Mutating a minibinder against a Nocardioides DUF4375 protein

Our target is a DUF4375 domain-containing protein from Nocardioides jejuensis. The site is a mostly helical surface, rich in aspartate and glutamate, that also offers a tryptophan, a tyrosine and a short glycine-containing loop.

Here is the target sequence: MTCLDDQMRVVAALSMTAVLSVTACSGSGKSQQTPSDSTPTAASIDSVTPMPTDDAWDLYERLGDGDRSALSTRQQAVFAICDLRQEVNSGGFDSYFRSWGGDTAQVALVALPEALGDSWAALLQEAMRTLGPQYPADADARSDLLEDRDVIAELNELDSRLYELEEATDADDRVNAYLAAAP

We begin with this 71-residue minibinder: MSDKPPKLFRGSRQVEVDAVVDGDDVTIRFADGTVRDAVITNRFPHEKFTAYRVRLDGEGILLLIPNDYRP

Here is the predicted structure of the unmutated complex.
């Protein structure tokens, strides 16, 4: 019934957040339940490298909701940046911090200087500091802090600044170049 | 100078669209010719553009950023 509940219900109800987001990204005609490779992560067949041409969102769509521990460090960084952009562009930093997307904020923070630039990293760090001196790893703890702190206006301003960065940065191209530079 | 079309962040992937804003309503035209109506839920004004969050039936809330400087 809050905006957060609507966002979380959509994500939780389908269990596959990437699937719903993919439908919004790709438009119609996607093979949502088809016999595509639905089995293990890309790393399950380590002796074969099957996906040299996927861009960051293609990879995120297929693997982002699964176990990320088998992905390379750079792939995990790309996914954390996708978590950030997906959530803030839909529901702002408030949604990002209240959801599982905010669980990877520290990973995104470390990667952003190289991937998208220092302005992106400084903004994320400033947003994380609205939760206090220590960023809670747990989404419920972050939600509790947001309820106790009157930071809605501050988070809306930070959303505005991130959207200025989205306008000024071709973030899709930059993140794809970052992914492609991985060894 | 390049007048880039507005971008809709659909599942966070940016998609070029045409968009016409009329008050709180937006008509969005996709490259495949599909036309969708959306409602502005938030405005984020800047010096050179305004970013919008828009509600699109069946897709929730999405970011729309015009890429030209026509206010």
């Amino acid at each position: 019934m809050t905006c957060l509940d609507d966002q979380m219900r959509v994500v939780a109800a389908l269990s596959m957040t990437a699937v719903l987001s993919v439908t919004a990204c790709s438009g119609s005609g996607k093979s949502q339940q088809t016999p595509s490779d639905s089995t293990p992560t890309a790393a399950s067949i380590d002796s074969v490298t099957p996906m040299p041409t996927d861009d960051a969102w293609d990879l995120y769509e297929r693997l982002g909701d699964g176990d990320r521990s088998a992905l390379s460090t750079r792939q995990q960084a790309v996914f954390a940046i996708c978590d950030l952009r997906q959530e803030v562009n839909s529901g702002g930093f408030d949604s990002y911090f209240r959801s599982w997307g905010g669980d990877t904020a520290q990973v995104a923070l470390v990667a952003l200087p190289e991937a998208l630039g220092d302005s992106w990293a400084a903004l994320l760090q400033e947003a994380m500091r609205t939760l206090g001196p220590q960023y809670p790893a747990d989404a419920d703890a972050r939600s509790d802090l947001l309820e106790d702190r009157d930071v809605i206006a501050e988070l809306n301003e930070l959303d505005s600044r991130l959207y200025e960065l989205e306008e000024a940065t071709d973030a899709d191209d930059r993140v794809n170049a970052y992914l492609a530079a991985a060894p | 100078m390049s007048d880039k079309p507005p971008k809709l962040f659909r599942g966070s992937r940016q998609v070029e669209v045409d968009a016409v804003v009329d008050g709180d309503d937006v008509t969005i035209r996709f490259a495949d010719g599909t036309v969708r109506d959306a409602v502005i839920t938030n405005r984020f004004p800047h010096e050179k553009f305004t970013a919008y969050r828009v509600r699109l039936d069946g897709e929730g809330i999405l970011l729309l950023i015009p890429n030209d400087y026509r206010p």

Every structure and every effect on binding here comes from a structure prediction model, so treat them as plausible guesses rather than measurements. Each step makes one mutation in the working design, meaning the best binder so far, and only an improvement is carried forward.

We start with F to H at position 49, where the binder's phenylalanine rests against the target's E164 and E167. By the score, the mutant is far inferior. The model cannot place it reliably, so there are no new contacts to read. Glutamates have nonpolar stems beneath their charged tips, and those stems may prefer a greasy ring to a polar one.

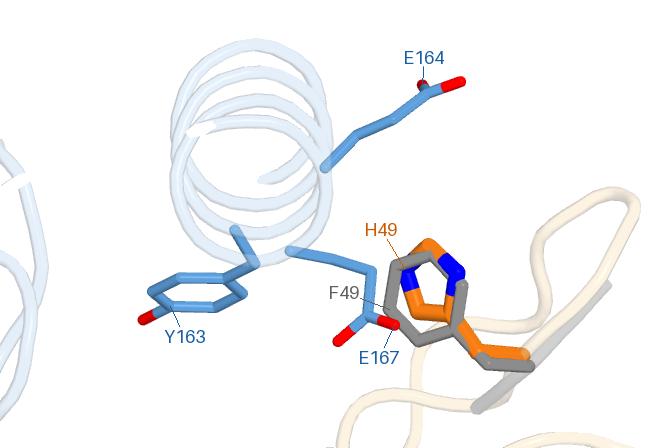
F to H at position 49, with the old side chain gray, the new one orange, and target residues Y163, E164 and E167 blue. Dashes in these pictures mark polar contacts in a single prediction; only those that persist from model to model count as bonds in the text.

Next comes S to H at position 12. This loop serine touches the target's W57 and Q86 and hydrogen-bonds to the Q86 backbone. The result is inferior by the score. Histidine hydrogen-bonds to Q86, bonds through its backbone to W57 and reaches target E61, while binder K7 gains a bond to the backbone of target E166. These added contacts do not explain the decline.

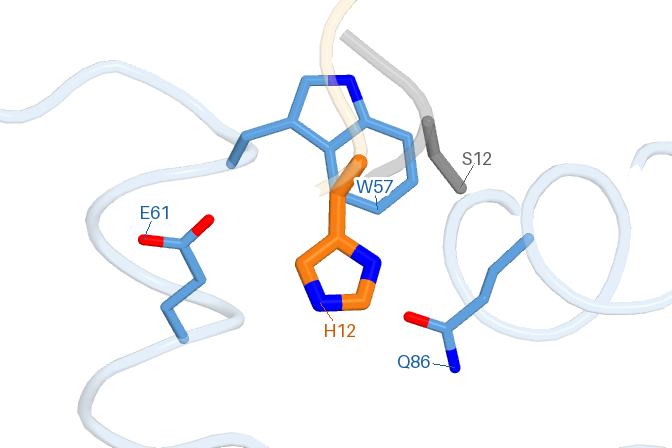
S to H at position 12 near target W57, E61 and Q86, with the old binder laid onto the new pose.

On the binder's seventh strand, I65 lies against the target's E166 and E167. Changing I to M at position 65 gives a design far inferior by the score, with no dependable pose. Perhaps flexible methionine cannot replace a branched side chain that favors strand structure.

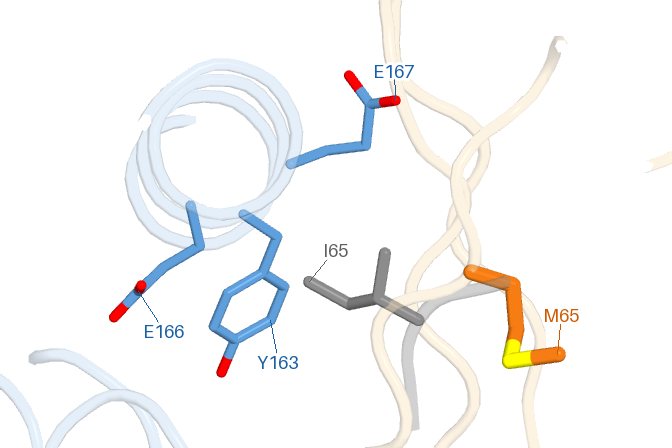
I to M at position 65, overlaid on the earlier pose beside target Y163, E166 and E167.

Now take F to L at position 9, on the first strand, where the ring leans on target E166. The score marks this as inferior. Leucine still touches E166, and binder Q14 gains a hydrogen bond to it, but the binder moves and loses backbone bonds to target N89 and S90. The flat ring may help set the docking angle.

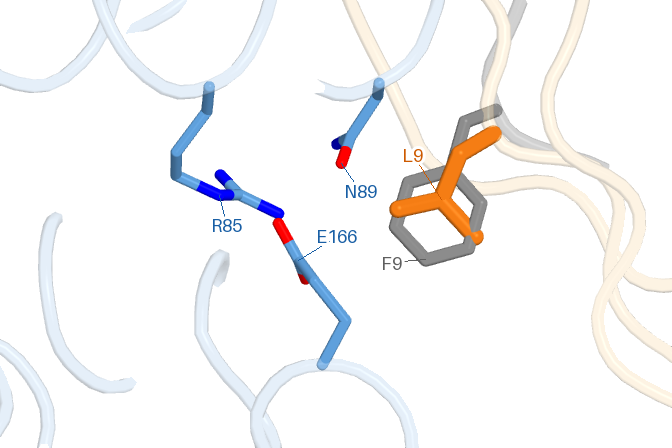
F to L at position 9, with target R85, N89 and E166.

Binder L63 pairs backbone to backbone with target N89 and nestles against N89 and Y163. With L to Q at position 63, the design is far inferior by the score, and its placement becomes uncertain. Glutamine has the same backbone groups, so the likely trouble is a polar amide where nonpolar packing is needed.

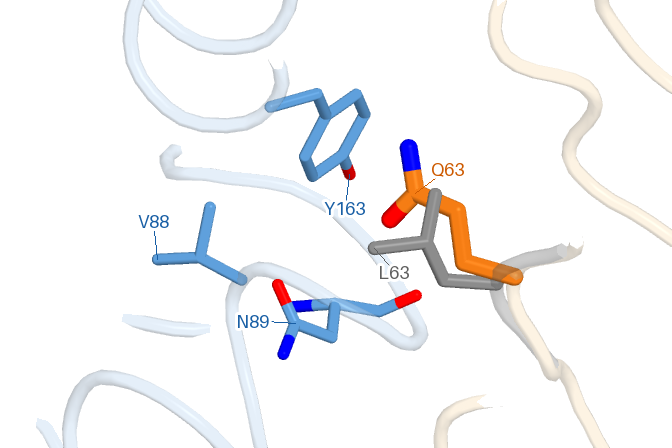
L to Q at position 63, overlaid on the earlier pose beside target V88, N89 and Y163.

We return to the ring over target E164 and E167 with F to N at position 49. This step proves far inferior by the score, and no trustworthy complex emerges. Asparagine is small and polar, so it presumably cannot cover the glutamate stems.

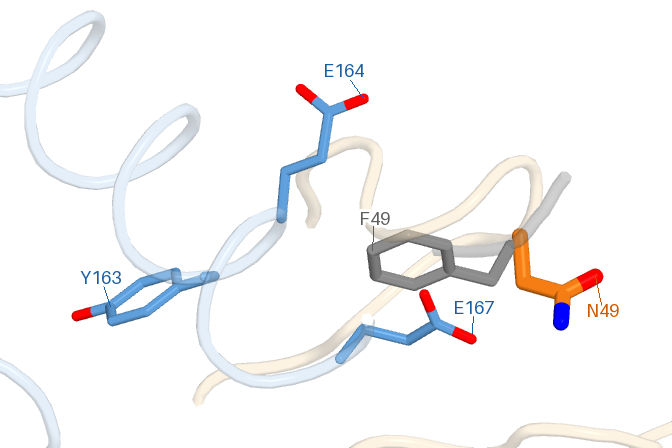
F to N at position 49, overlaid on the earlier pose beside target Y163, E164 and E167.

The mutation I to F at position 61 replaces a residue whose backbone hydrogen-bonds to target S90. It comes out inferior by the score. The binder shifts and phenylalanine only grazes S90, although binder R53 picks up a bond to the S90 backbone. The bulkier ring may keep this strand from settling against the target.

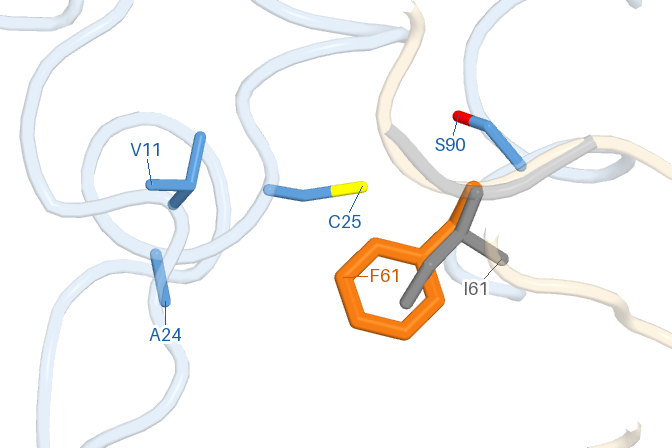
I to F at position 61 near target V11, A24, C25 and S90, with the old binder laid onto the new pose.

What about I to V at position 65, which trims one carbon from the side chain touching target E166 and E167? By the score it is far inferior, and the model finds no convincing arrangement. Valine keeps the branching and methionine roughly keeps the size, so this design seems to need isoleucine's particular shape.

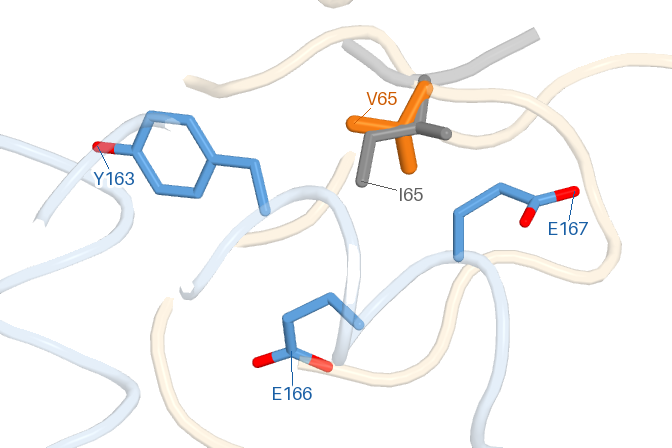
I to V at position 65, overlaid on the earlier pose beside target Y163, E166 and E167.

On the fifth strand, P to A at position 45 removes a proline that just brushes target S160. The score is about level, and the working design stays. Alanine makes no lasting contact, binder S12 stops packing against target Q86, and binder I61 loses its bond to target S90. Those contacts may therefore matter little.

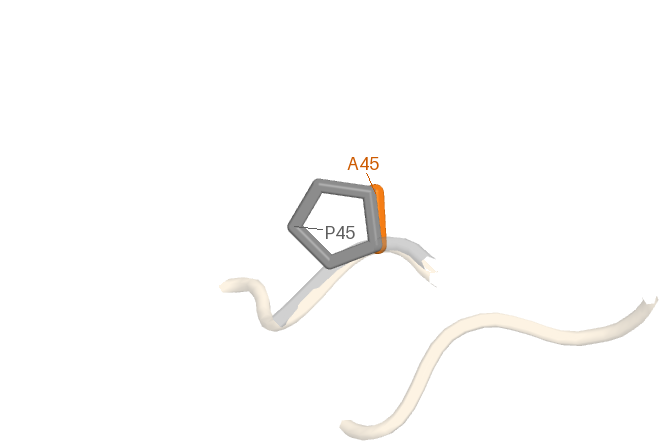
P to A at position 45, with no target residue close enough to draw.

Binder Q14, on the second strand, hydrogen-bonds to target D170 and meets D172 through packing and a backbone bond. Making the change Q to Y at position 14 leaves the design far inferior by the score. Tyrosine hardly reaches either aspartate, and the displaced binder loses its backbone bonds to target N89 and S90 and its packing on Q86. The ring is probably too large here.

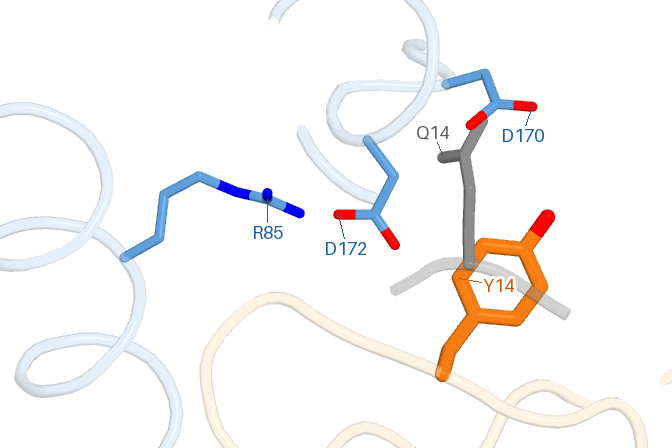
Q to Y at position 14, with target R85, D170 and D172.

The same glutamine, beside target D170 and D172, now undergoes Q to A at position 14. This mutant is superior by the score and becomes the working design. Alanine gives up the D170 bond but keeps the backbone bond to D172, while binder S12 trades packing on target Q86 for a backbone bond to R85. A small side chain plausibly lets the neighboring backbone seat better.

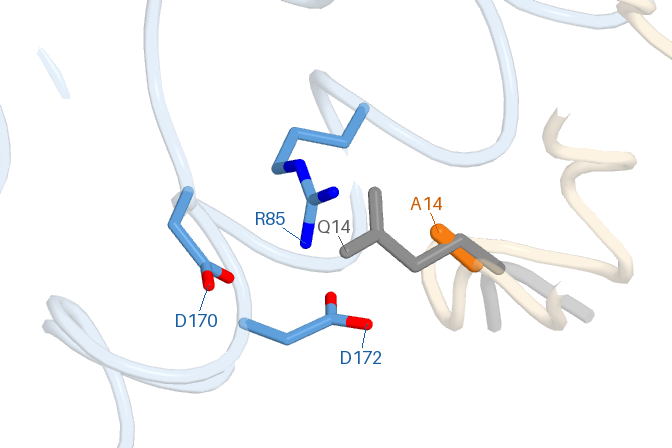
Q to A at position 14, with target R85, D170 and D172.

With A14 in place, we try L to F at position 63, the leucine against target N89 and Y163. The outcome is far inferior by the score, with no reliable docking. Taken with the glutamine result, this suggests that shape matters here as well as greasiness.

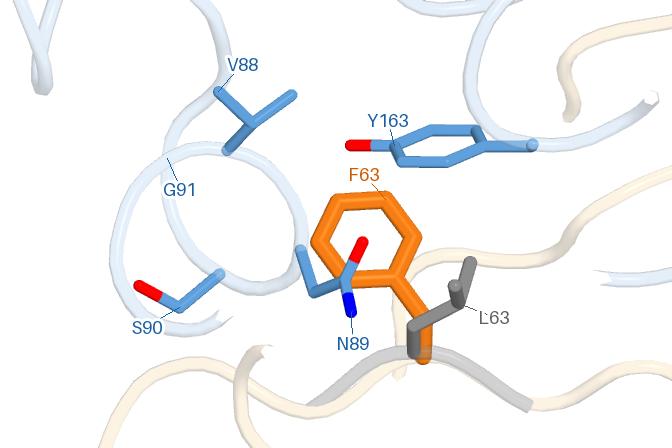
L to F at position 63, overlaid on the earlier pose beside target V88, N89, S90, G91 and Y163.

From the sixth strand, binder R53 forms a salt bridge with target D159, hydrogen-bonds to Y163 and touches G91. After R to Y at position 53, the score rates the design far inferior. Its position on the target is unresolved, probably because tyrosine supplies neither arginine's positive charge nor its flexible reach.

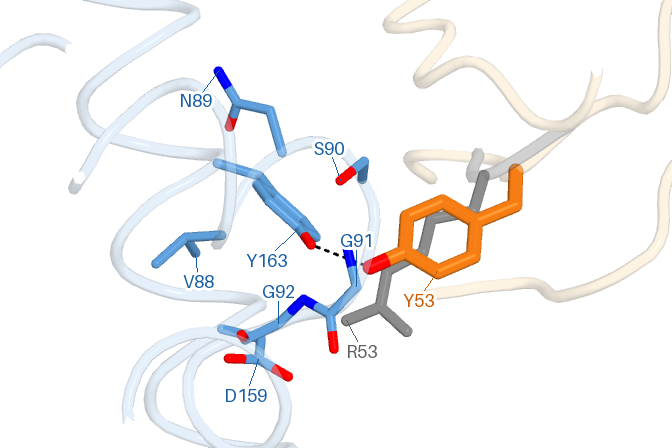
R to Y at position 53, with target residues including G91, D159 and Y163.

Another binder arginine makes salt bridges to target D55 and D58 and lies against W57. Reversing its charge, R to E at position 13, is inferior by the score. Glutamate still touches W57 and even hydrogen-bonds to it, but the salt bridges vanish, and the aspartates likely repel it.

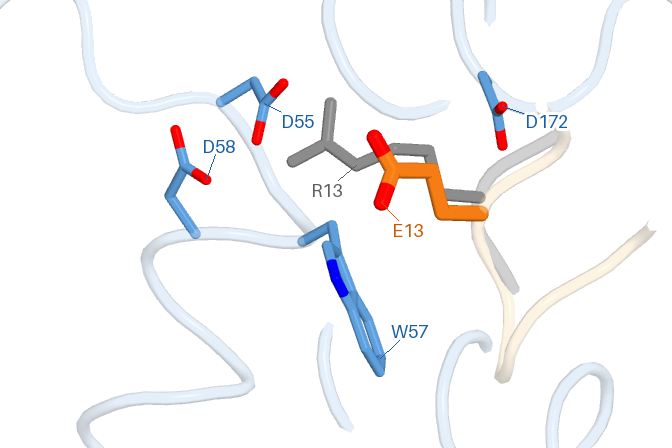
R to E at position 13, with target D55, W57, D58 and D172.

Then F to Y at position 49 adds a hydroxyl to the ring covering target E164 and E167. By the score, this design is inferior. Tyrosine keeps only E167, and binder H46 loses its hydrogen bonds to target S160. As with histidine and asparagine, added polarity seems unwelcome, though keeping the six-membered ring may soften the cost.

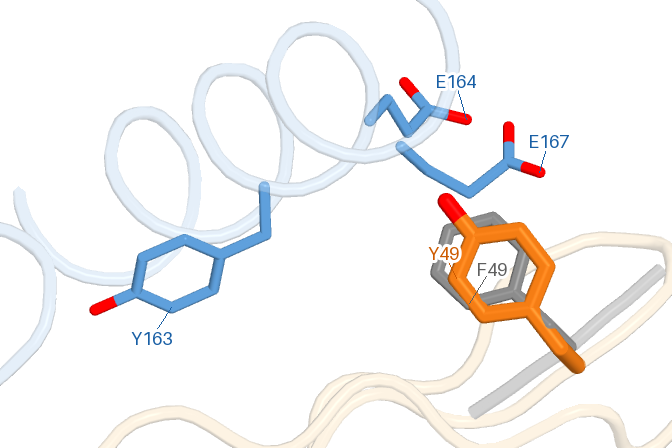
F to Y at position 49 near target Y163, E164 and E167, with the old binder laid onto the new pose.

Our next step is R to I at position 36, a fifth-strand residue with no persistent target contact. It is superior by the score and joins A14 in the working design. Isoleucine has no steady contact either, yet the interface rearranges. Binder L62 takes over from L63 against target N89 and Y163, including the backbone pairing with N89, while binder R53 gains packing on Y163 and binder F44 on target D159. A strand-favoring residue may alter the fold so that the seventh strand slides by one position, but that is an inference.

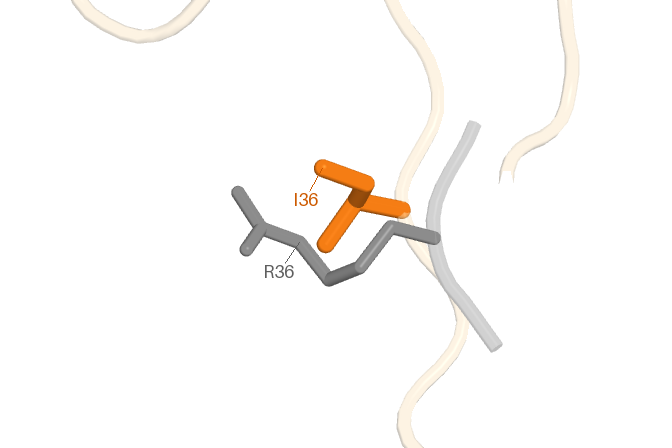
R to I at position 36, with no target residue close enough to draw.

Binder S12 now touches target W57 and R85, with a backbone bond to R85. Here S to Y at position 12 turns out far inferior by the score. Tyrosine contacts target W57, E61 and Q86 and bonds through its backbone to W57, but the pose changes and binder F44 leaves target D159. Histidine reaches the same partners, so large rings may draw this loop out of its preferred seat.

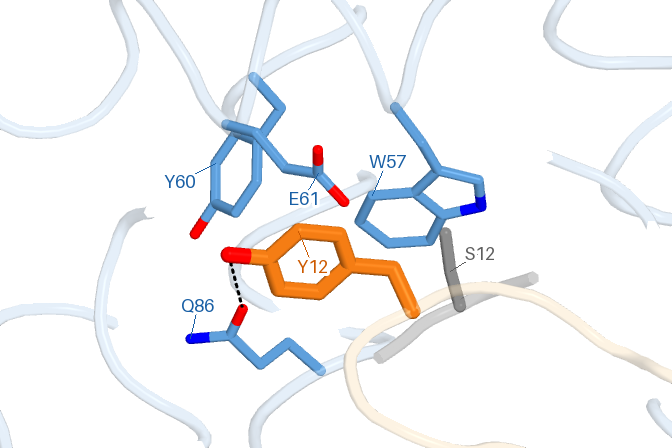
S to Y at position 12 near target W57, Y60, E61 and Q86, with the old binder laid onto the new pose.

Consider F to Y at position 9, the ring against target E166. The score is essentially unchanged, so phenylalanine stays. Tyrosine keeps the packing and adds a hydrogen bond to the E166 backbone. Set beside leucine, this suggests that the aromatic ring is what counts.

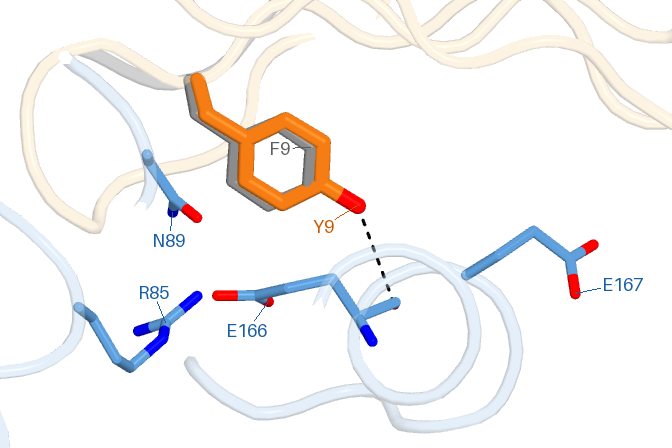
F to Y at position 9, with target R85, N89, E166 and E167.

The best design overall carries Q to A at position 14 and R to I at position 36. It is far superior to the start by the score, and its interface is predicted with confidence.

Here is its sequence: MSDKPPKLFRGSRAVEVDAVVDGDDVTIRFADGTVIDAVITNRFPHEKFTAYRVRLDGEGILLLIPNDYRP

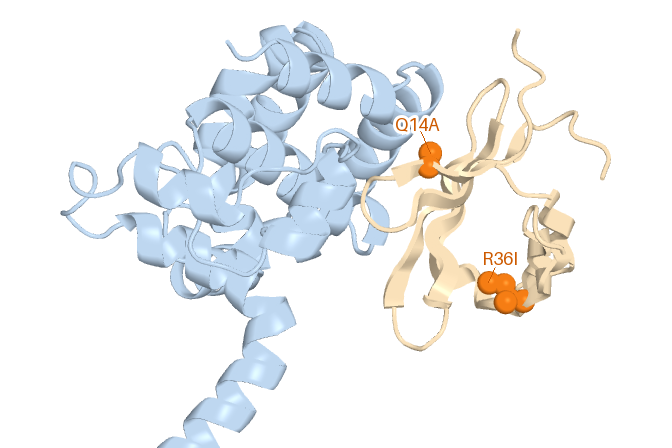
The whole final complex, with the target pale blue, the binder pale orange and the changed side chains, A14 and I36, as orange spheres.

So what does this target want? The predictions favor positive charges facing its acids: binder R13 at target D55 and D58, and binder R53 at target D159 and Y163. Binder K4 also pairs with target E167 in the final model, though no step tests it. They favor phenylalanine at binder position 49 and an aromatic ring at 9, lying over the target's glutamates, with the untested F44 and H46 covering the area around target S160. At binder positions 12 and 14, they favor small residues whose backbones can reach target R85 and D172.

They also favor an aliphatic seventh strand paired with target N89, finally presenting binder L62 to target Y163 and binder L64 to target E167, with isoleucine at binder position 36 apparently helping indirectly. They argue against polar replacements at 49, bulky rings at 12 and 14, giving up either interface arginine, and reshaping the seventh strand's side chains, even by one carbon.